# An antibody Fv against a Paraburkholderia surface-adhesin protein E-like domain

The starting design is an antibody Fv that sits across strands and loops of a surface-adhesin protein E-like domain-containing protein from Paraburkholderia. Nothing here is measured: the structures are predicted, and each effect comes from comparing computed interfaces.

Target: MKKRIVLAMLVASAVAQAAEWQVVSLDATVNSAIEKTMLKRHGSHVLVWERRDYAKLQFTRQGDAYDEALMREDIDCANDTMKFLSMKMTAGGKEVSSVDQETPTMQIQPDSLAYSVERAVCTP

Starting design: VH: EVQLVESGGGLVQPGGSLRLSCAASGFTFSNPAAHWVRQAPGKGLEWVASINLKSGDSSYADSVKGRFTISADTSKNTAYLQMNSLRAEDTAVYYCARVDDDDDEYWGQGTLVTVSS VL: DIQMTQSPSSLSASVGDRVTITCRASQSISNFLAWYQQKPGKAPKLLIYSFSTLQSGVPSRFSGSRSGTDFTLTISSLQPEDFATYYCQQEFNAPWTFGQGTKVEIK

This is the structural model for those sequences.
């Protein structure tokens, strides 16, 4: 009885890897983490998911309130540049808004949140 | 014609209170947000607070948090700004702004609040 | 908080001139930048949101562009009604913050 239940549970658990979030920045206004299992590397570029959790409730112009954002980012480790590919805004785990248009490439500034993400994903 | 009208401004002593209103007329906004922005005389613009009129979710600038309360009456399509413990630095024209379904933004004419002895 | 720094603080120009105003964000604000026009005694008027999208009814002589965290408002041929103060604003993170303004005056 016990061995059959354990074996069935082990077979079921081999299907997918759960998300793994690494905190890269903590401050009084926003906490940021990156998703470690879905990093995509192409030459000097790394595609990464960043999650931001805000202390202060955020608003869109249209009035959608959210406390969490999920950012898709393209980091160029060779040139110290980044761009946002998309942004999803969530409240209570539910998407309330999204922006799918990417930004132009931007220089990563010292001591910025983007610098913390770059350091976390660009280390060999 | 869409129109936003702020009201409730006036002269008040430090430590006093005022309540501002932002009423929409001529059209009912389907977007539930109202934003308050203020401008001190001869100065630039400062965001004050935002509310979702339907949910009551709100956010405040640090300079006013704990003293100002934004609220709404969805049946009147009206946002309110209750201002308590007023200070001289709160002297400004107070504007409200809203966004329609086509992402067009509308502003009222503003209401002047003067905090002076 | 995200600081928005406008340049110049004021400028003098003639009707027909091409005018550029810049706004630098202290950190990335994605595409969440707006430009406002304000005339004396009037409410601000939104010109551009999402850094380059014109609000309905705004003349095509107004345009917005960016390079990284440096944003630019351009008036291609200044008209008499364009003498005003211009503000940028980020709406990426609360508190939403404005630049200090750029006054465009008649030369």
């Amino acid at each position: 009885m016990k061995k059959r239940i354990v074996l069935a549970m082990l077979v079921a658990s081999a299907v997918a890897q759960a998300a793994e979030w690494q905190v890269v920045s903590l401050d009084a206004t926003v906490n940021s983490a990156i998703e470690k299992t879905m990093l995509k590397r192409h030459g000097s570029h790394v595609l990464v998911w960043e999650r931001r959790d805000y202390a202060k409730l955020q608003f869109t112009r249209q009035g959608d309130a959210y406390d969490e954002a999920l950012m898709r980012e393209d980091i160029d480790c060779a040139n110290d540049t980044m761009k946002f590919l998309s942004m999803k805004m969530t409240a209570g785990g539910k998407e309330v808004s999204s922006v799918d248009q990417e930004t132009p490439t931007m220089q990563i500034q010292p001591d910025s949140l983007a610098y913390s993400v770059e350091r976390a994903v660009c280390t060999p | 014609e869409v129109q936003l009208v702020e009201s409730g401004g006036g002269l008040v002593q430090p430590g006093g209170s005022l309540r501002l209103s932002c009423a929409a007329s001529g059209f009912t906004f389907s977007n539930p947000a109202a934003h308050w922005v203020r401008q001190a005389p001869g100065k630039g613009l400062e965001w004050v607070a935002s509310i979702n009129l339907k949910s009551g979710d709100s956010s405040y600038a640090d300079s006013v948090k704990g003293r100002f309360t934004i609220s709404a009456d969805t049946s009147k399509n009206t946002a309110y700004l209750q201002m308590n413990s007023l200070r001289a630095e709160d002297t400004a024209v107070y504007y409200c702004a809203r966004v329609d379904d086509d992402d067009d933004e509308y502003w009222g004419q503003g209401t002047l609040v003067t905090v002076s002895s | 908080d995200i600081q928005m720094t406008q340049s110049p603080s004021s400028l003098s120009a003639s009707v027909g001139d091409r005018v550029t105003i810049t706004c630098r964000a202290s950190q990335s604000i994605s595409n969440f930048l707006a430009w406002y026009q304000q005339k004396p005694g009037k409410a601000p008027k939104l010109l551009i949101y999402s850094f380059s999208t014109l609000q309905s009814g705004v003349p095509s002589r107004f345009s917005g562009s960016r390079s990284g965290t440096d944003f630019t408002l351009t008036i291609s041929s200044l008209q008499p009604e364009d003498f005003a103060t211009y503000y940028c604003q980020q709406e990426f993170n609360a508190p939403w913050t404005f630049g200090q303004g750029t006054k465009v005056e008649i030369k």

Numbering runs sequentially along each chain, not by an antibody scheme. Both antibody chains meet the target's K56–A65 stretch, where R61 forms salt bridges with heavy-chain E105 and light-chain E91. The light chain also covers a hydrophobic patch of target M71, F84 and M87. Each mutant is built on and compared with the incumbent, the best design so far.

## Light-chain loops and target R61

What does light-chain S30Q do in CDR-L1, where serine rests against target F84?

Result: The mutant ranks higher and becomes the incumbent. Glutamine keeps the F84 contact and adds target T103, so its longer reach probably helps.

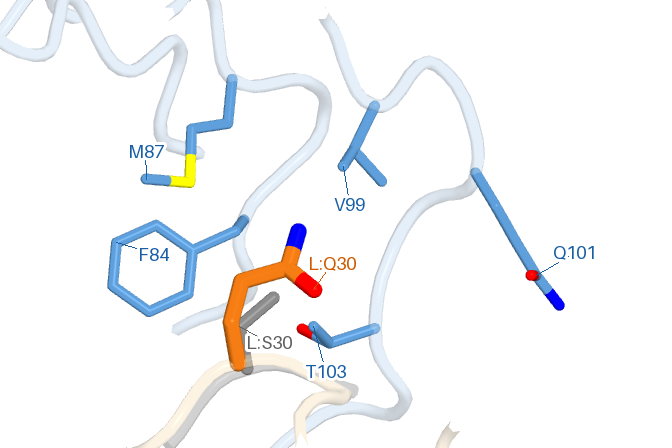
Light-chain S30Q, with the old side chain gray, the new one orange, and target residues including F84, M87 and T103 blue. In every panel, a dashed line is a polar contact in that particular model; the text follows the consensus of the predictions, so the two can differ.

How does light-chain A94Y fare in CDR-L3, where alanine touches target K56 and its backbone hydrogen-bonds to target Q58?

Result: It scores far below the incumbent. Tyrosine keeps the bond and meets target Q58 and F59, but heavy-chain S50 and light-chain W96 lose F59, and heavy-chain H35 loses its bond to the target R61 backbone. The ring probably crowds its neighbours.

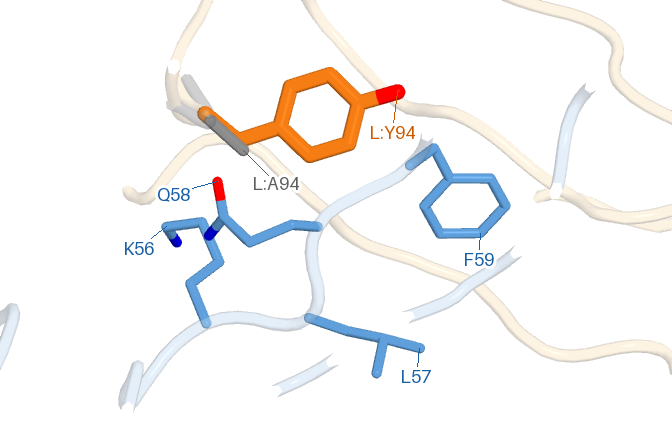
Light-chain A94Y beside target K56, Q58 and F59.

What happens when heavy-chain E105W replaces the CDR-H3 glutamate that pairs with target R61?

Result: The mutation is predicted to be neutral and is not kept. Tryptophan lies against R61, as heavy-chain H35 and light-chain W96 now do, while heavy-chain D103 loses its backbone bond to it. New packing may offset the lost polar contacts.

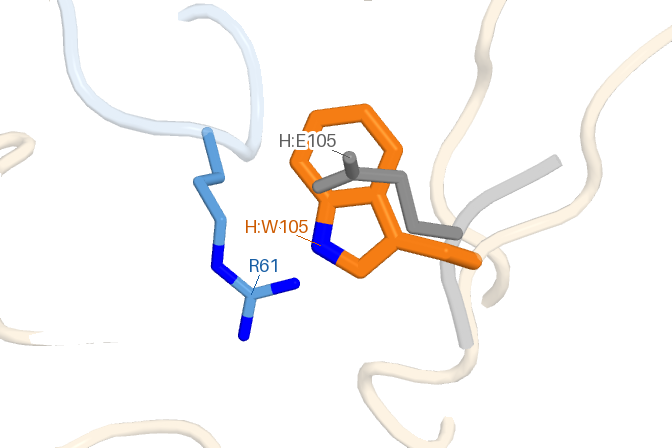
Heavy-chain E105W beside target R61.

What about light-chain N93D, at a CDR-L3 asparagine that grazes target Y54 and Q58?

Result: The mutant ranks lower. Aspartate gains a hydrogen bond to Y54, so the contacts do not explain the drop.

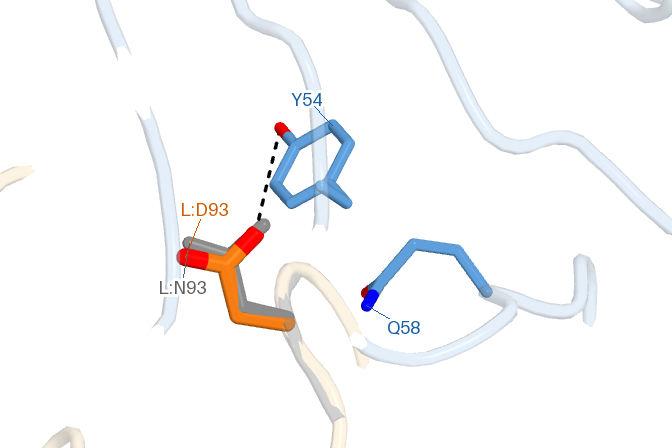
Light-chain N93D near target Y54 and Q58.

How does light-chain E91L affect CDR-L3, where glutamate lies against target R61 and pairs with its charge?

Result: Binding is predicted to be much weaker. Leucine hardly reaches R61, heavy-chain H35 loses its bond to that residue's backbone, and light-chain W96 loses target T60. The arginine seems to need a charged partner here.

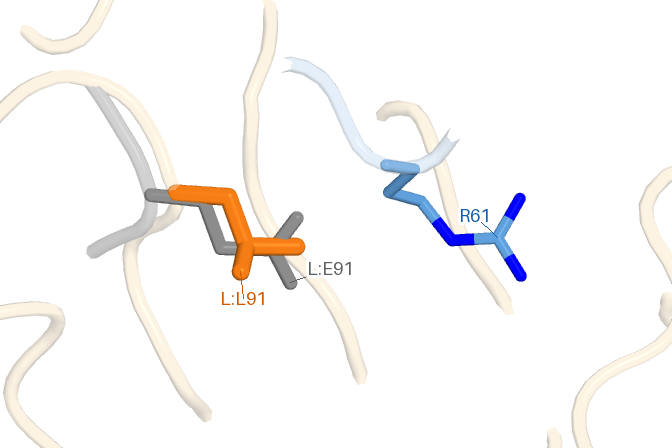
Light-chain E91L beside target R61.

## The target loops around T103 and Q62

What comes of light-chain N31Q, where the CDR-L1 asparagine skims target Q101 through P104?

Result: It is predicted to be deleterious. Glutamine only brushes target V99 and Q101, and heavy-chain S59 loses its packing against target L57. These faint contacts offer no clear cause.

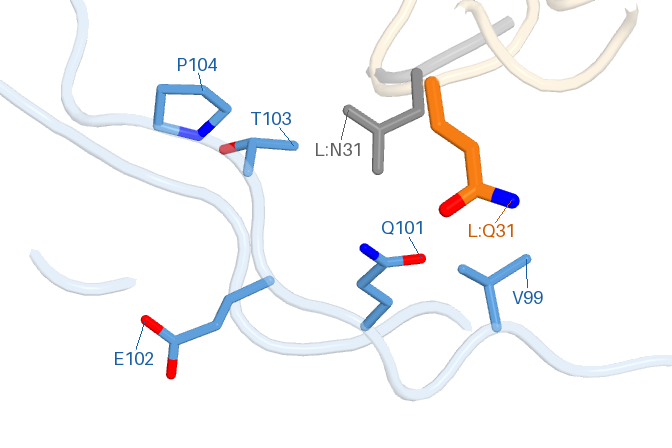
Light-chain N31Q near target V99, Q101 and T103.

What does heavy-chain D103A change, given that this CDR-H3 aspartate hydrogen-bonds to target Q62 and, through its backbone, to target R61?

Result: The mutant ranks level with the incumbent, which stays. Alanine keeps the backbone bond and loses the one to Q62, suggesting that the side chain contributes little.

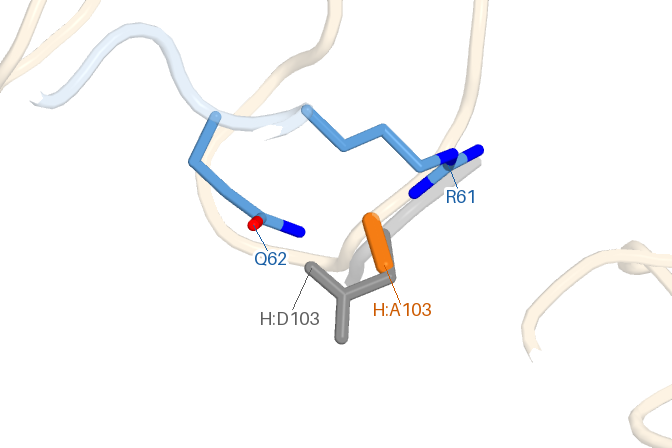
Heavy-chain D103A beside target R61 and Q62.

How does light-chain E91I fare, with a branched side chain replacing the salt bridge to target R61?

Result: It ranks far lower. No reliable binding arrangement emerges, so its contacts are unknown. As with leucine, losing the negative charge is the likely cause.

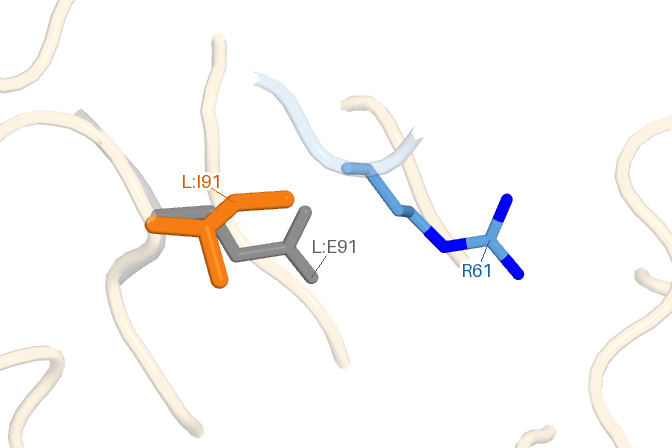
Light-chain E91I with target R61.

What follows from light-chain Q55W, at a CDR-L2 glutamine only just within reach of target R61?

Result: The mutation is predicted to be strongly deleterious. Tryptophan makes no consistent target contact. Its bulk might disturb the residues around R61, though the contacts do not show this.

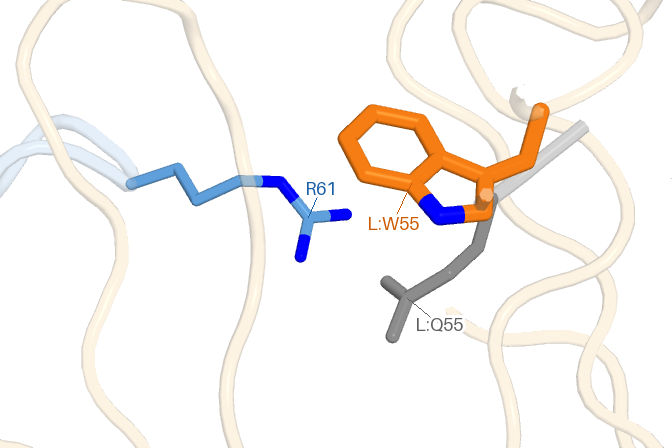
Light-chain Q55W with target R61.

## The F59 strand and the hydrophobic patch

What if heavy-chain N52Y and light-chain W96V come together? The CDR-H2 asparagine hydrogen-bonds to the target G63 backbone, and the CDR-L3 tryptophan covers target F59 and T60.

Result: The pair scores far below the incumbent, and the complex cannot be modelled with confidence. A lost hydrogen bond, crowding by tyrosine or lost aromatic packing could be responsible, but neither mutation is tested alone.

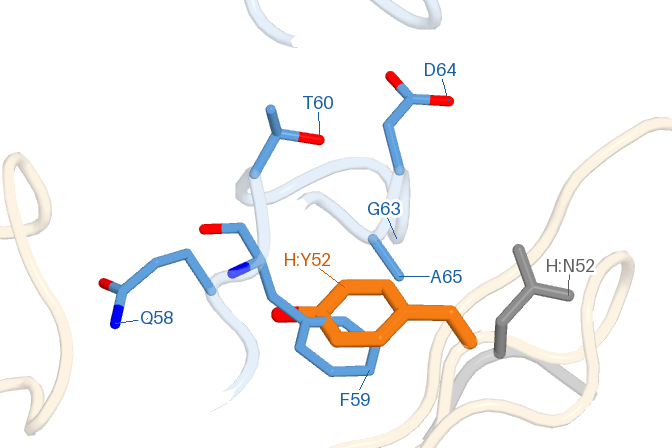
Heavy-chain N52Y, laid onto the earlier design's pose, near target F59, T60 and G63.

How do light-chain Q30M and A94V act together? Glutamine contacts target F84 and T103, while alanine touches target K56 and bonds to Q58 through its backbone.

Result: The mutant is predicted to bind more tightly, and both mutations are carried forward. Methionine keeps glutamine's contacts and adds target M71 and M87, plausibly because a flexible nonpolar chain suits this patch. Valine keeps the backbone bond and leans on Q58 instead of K56, apparently without tyrosine's crowding. Heavy-chain S59 and light-chain Y49 lose packing against target L57 and R61, respectively. The gain cannot be assigned to either mutation alone.

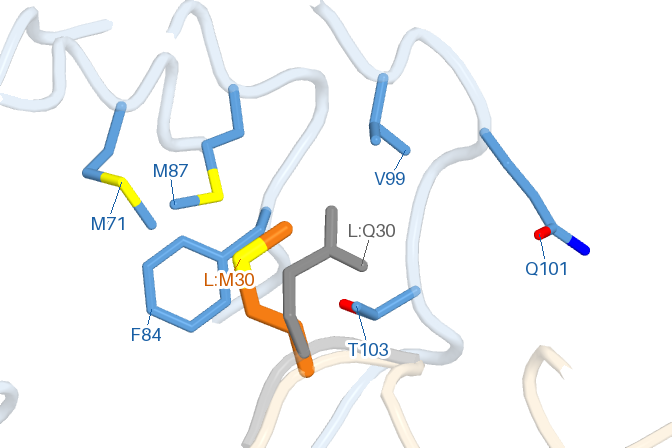
Light-chain Q30M among target M71, F84, M87 and T103.

What do heavy-chain D57A and V99L do, where the CDR-H2 aspartate rests on target L57 and A65 and the CDR-H3 valine on target R61?

Result: Together they are predicted to be neutral and are not kept. Alanine largely withdraws from the target, while leucine reaches both R61 and Q62. A loss and a gain may cancel, or both may be small.

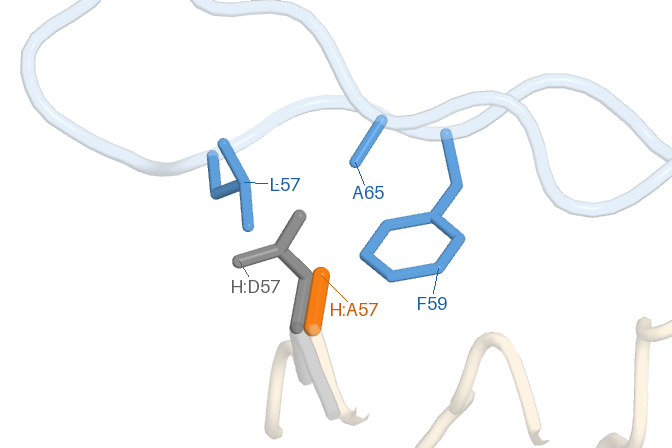
Heavy-chain D57A near target L57, F59 and A65.

How does light-chain N31Q behave in this incumbent, where asparagine hydrogen-bonds to the target E102 backbone and touches T103?

Result: This time it ranks about the same, and asparagine stays. Glutamine shifts to target V99. Light-chain S28 and Y49 gain target M106 and R61, respectively, while light-chain M30 loses target M71. These exchanges may balance, and the mutation's effect seems to depend on its surroundings.

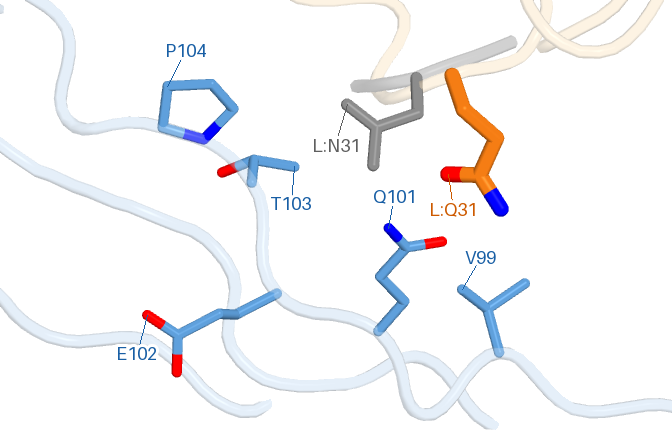
Light-chain N31Q near target V99, E102 and T103.

What is the effect of heavy-chain S50T, where the CDR-H2 serine sits against target F59?

Result: It scores alongside the incumbent and is not adopted. Threonine keeps the contact and heavy-chain D57 also reaches F59, so the extra methyl group appears to be merely tolerated.

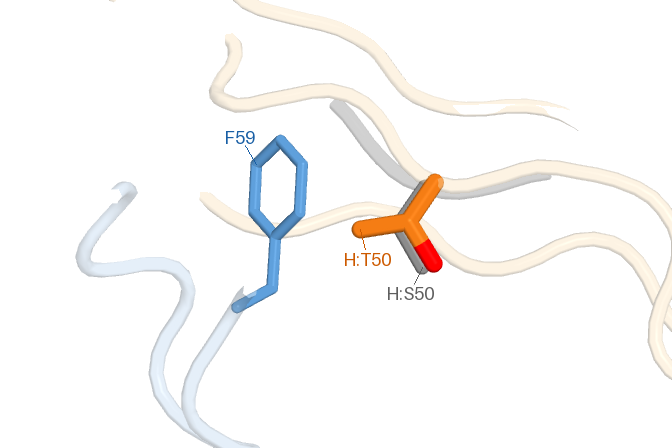
Heavy-chain S50T beside target F59.

## The whole interface

The best design carries light-chain S30M, reached through glutamine, and light-chain A94V. It ranks far higher than the start, and its interface is predicted with confidence.

Final design: VH: EVQLVESGGGLVQPGGSLRLSCAASGFTFSNPAAHWVRQAPGKGLEWVASINLKSGDSSYADSVKGRFTISADTSKNTAYLQMNSLRAEDTAVYYCARVDDDDDEYWGQGTLVTVSS VL: DIQMTQSPSSLSASVGDRVTITCRASQSIMNFLAWYQQKPGKAPKLLIYSFSTLQSGVPSRFSGSRSGTDFTLTISSLQPEDFATYYCQQEFNVPWTFGQGTKVEIK

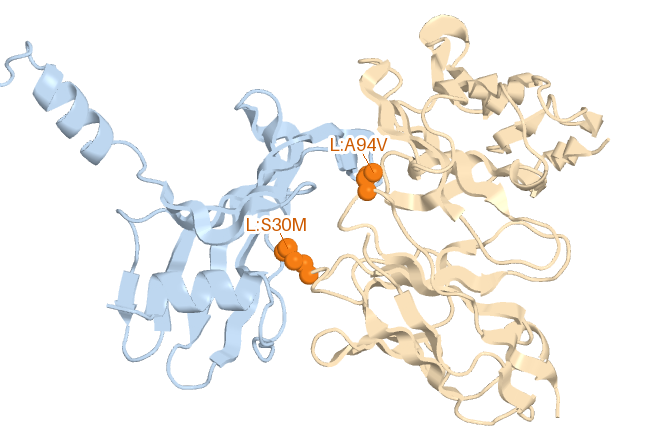
The final complex, with the target pale blue, the binder pale orange and side chains that differ from the start as orange spheres.

What does this target want from a binder? The predictions favor nonpolar cover over target M71, F84 and M87, supplied by light-chain M30, F32 and F92. Along the target's Q58–T60 strand, they favor a compact residue at light-chain 94 with its backbone bond intact. Light-chain W96 and heavy-chain N52 are best retained, although they are only tested together.

Around target R61, the predictions favor glutamate at light-chain 91, even though the final model shows packing there without a salt bridge. Heavy-chain H35 holds that arginine's backbone, while heavy-chain 103 tolerates alanine and 105 tolerates tryptophan. The changes to avoid are aliphatic residues at light-chain 91, large aromatics at light-chain 55 or 94, and aspartate at light-chain 93.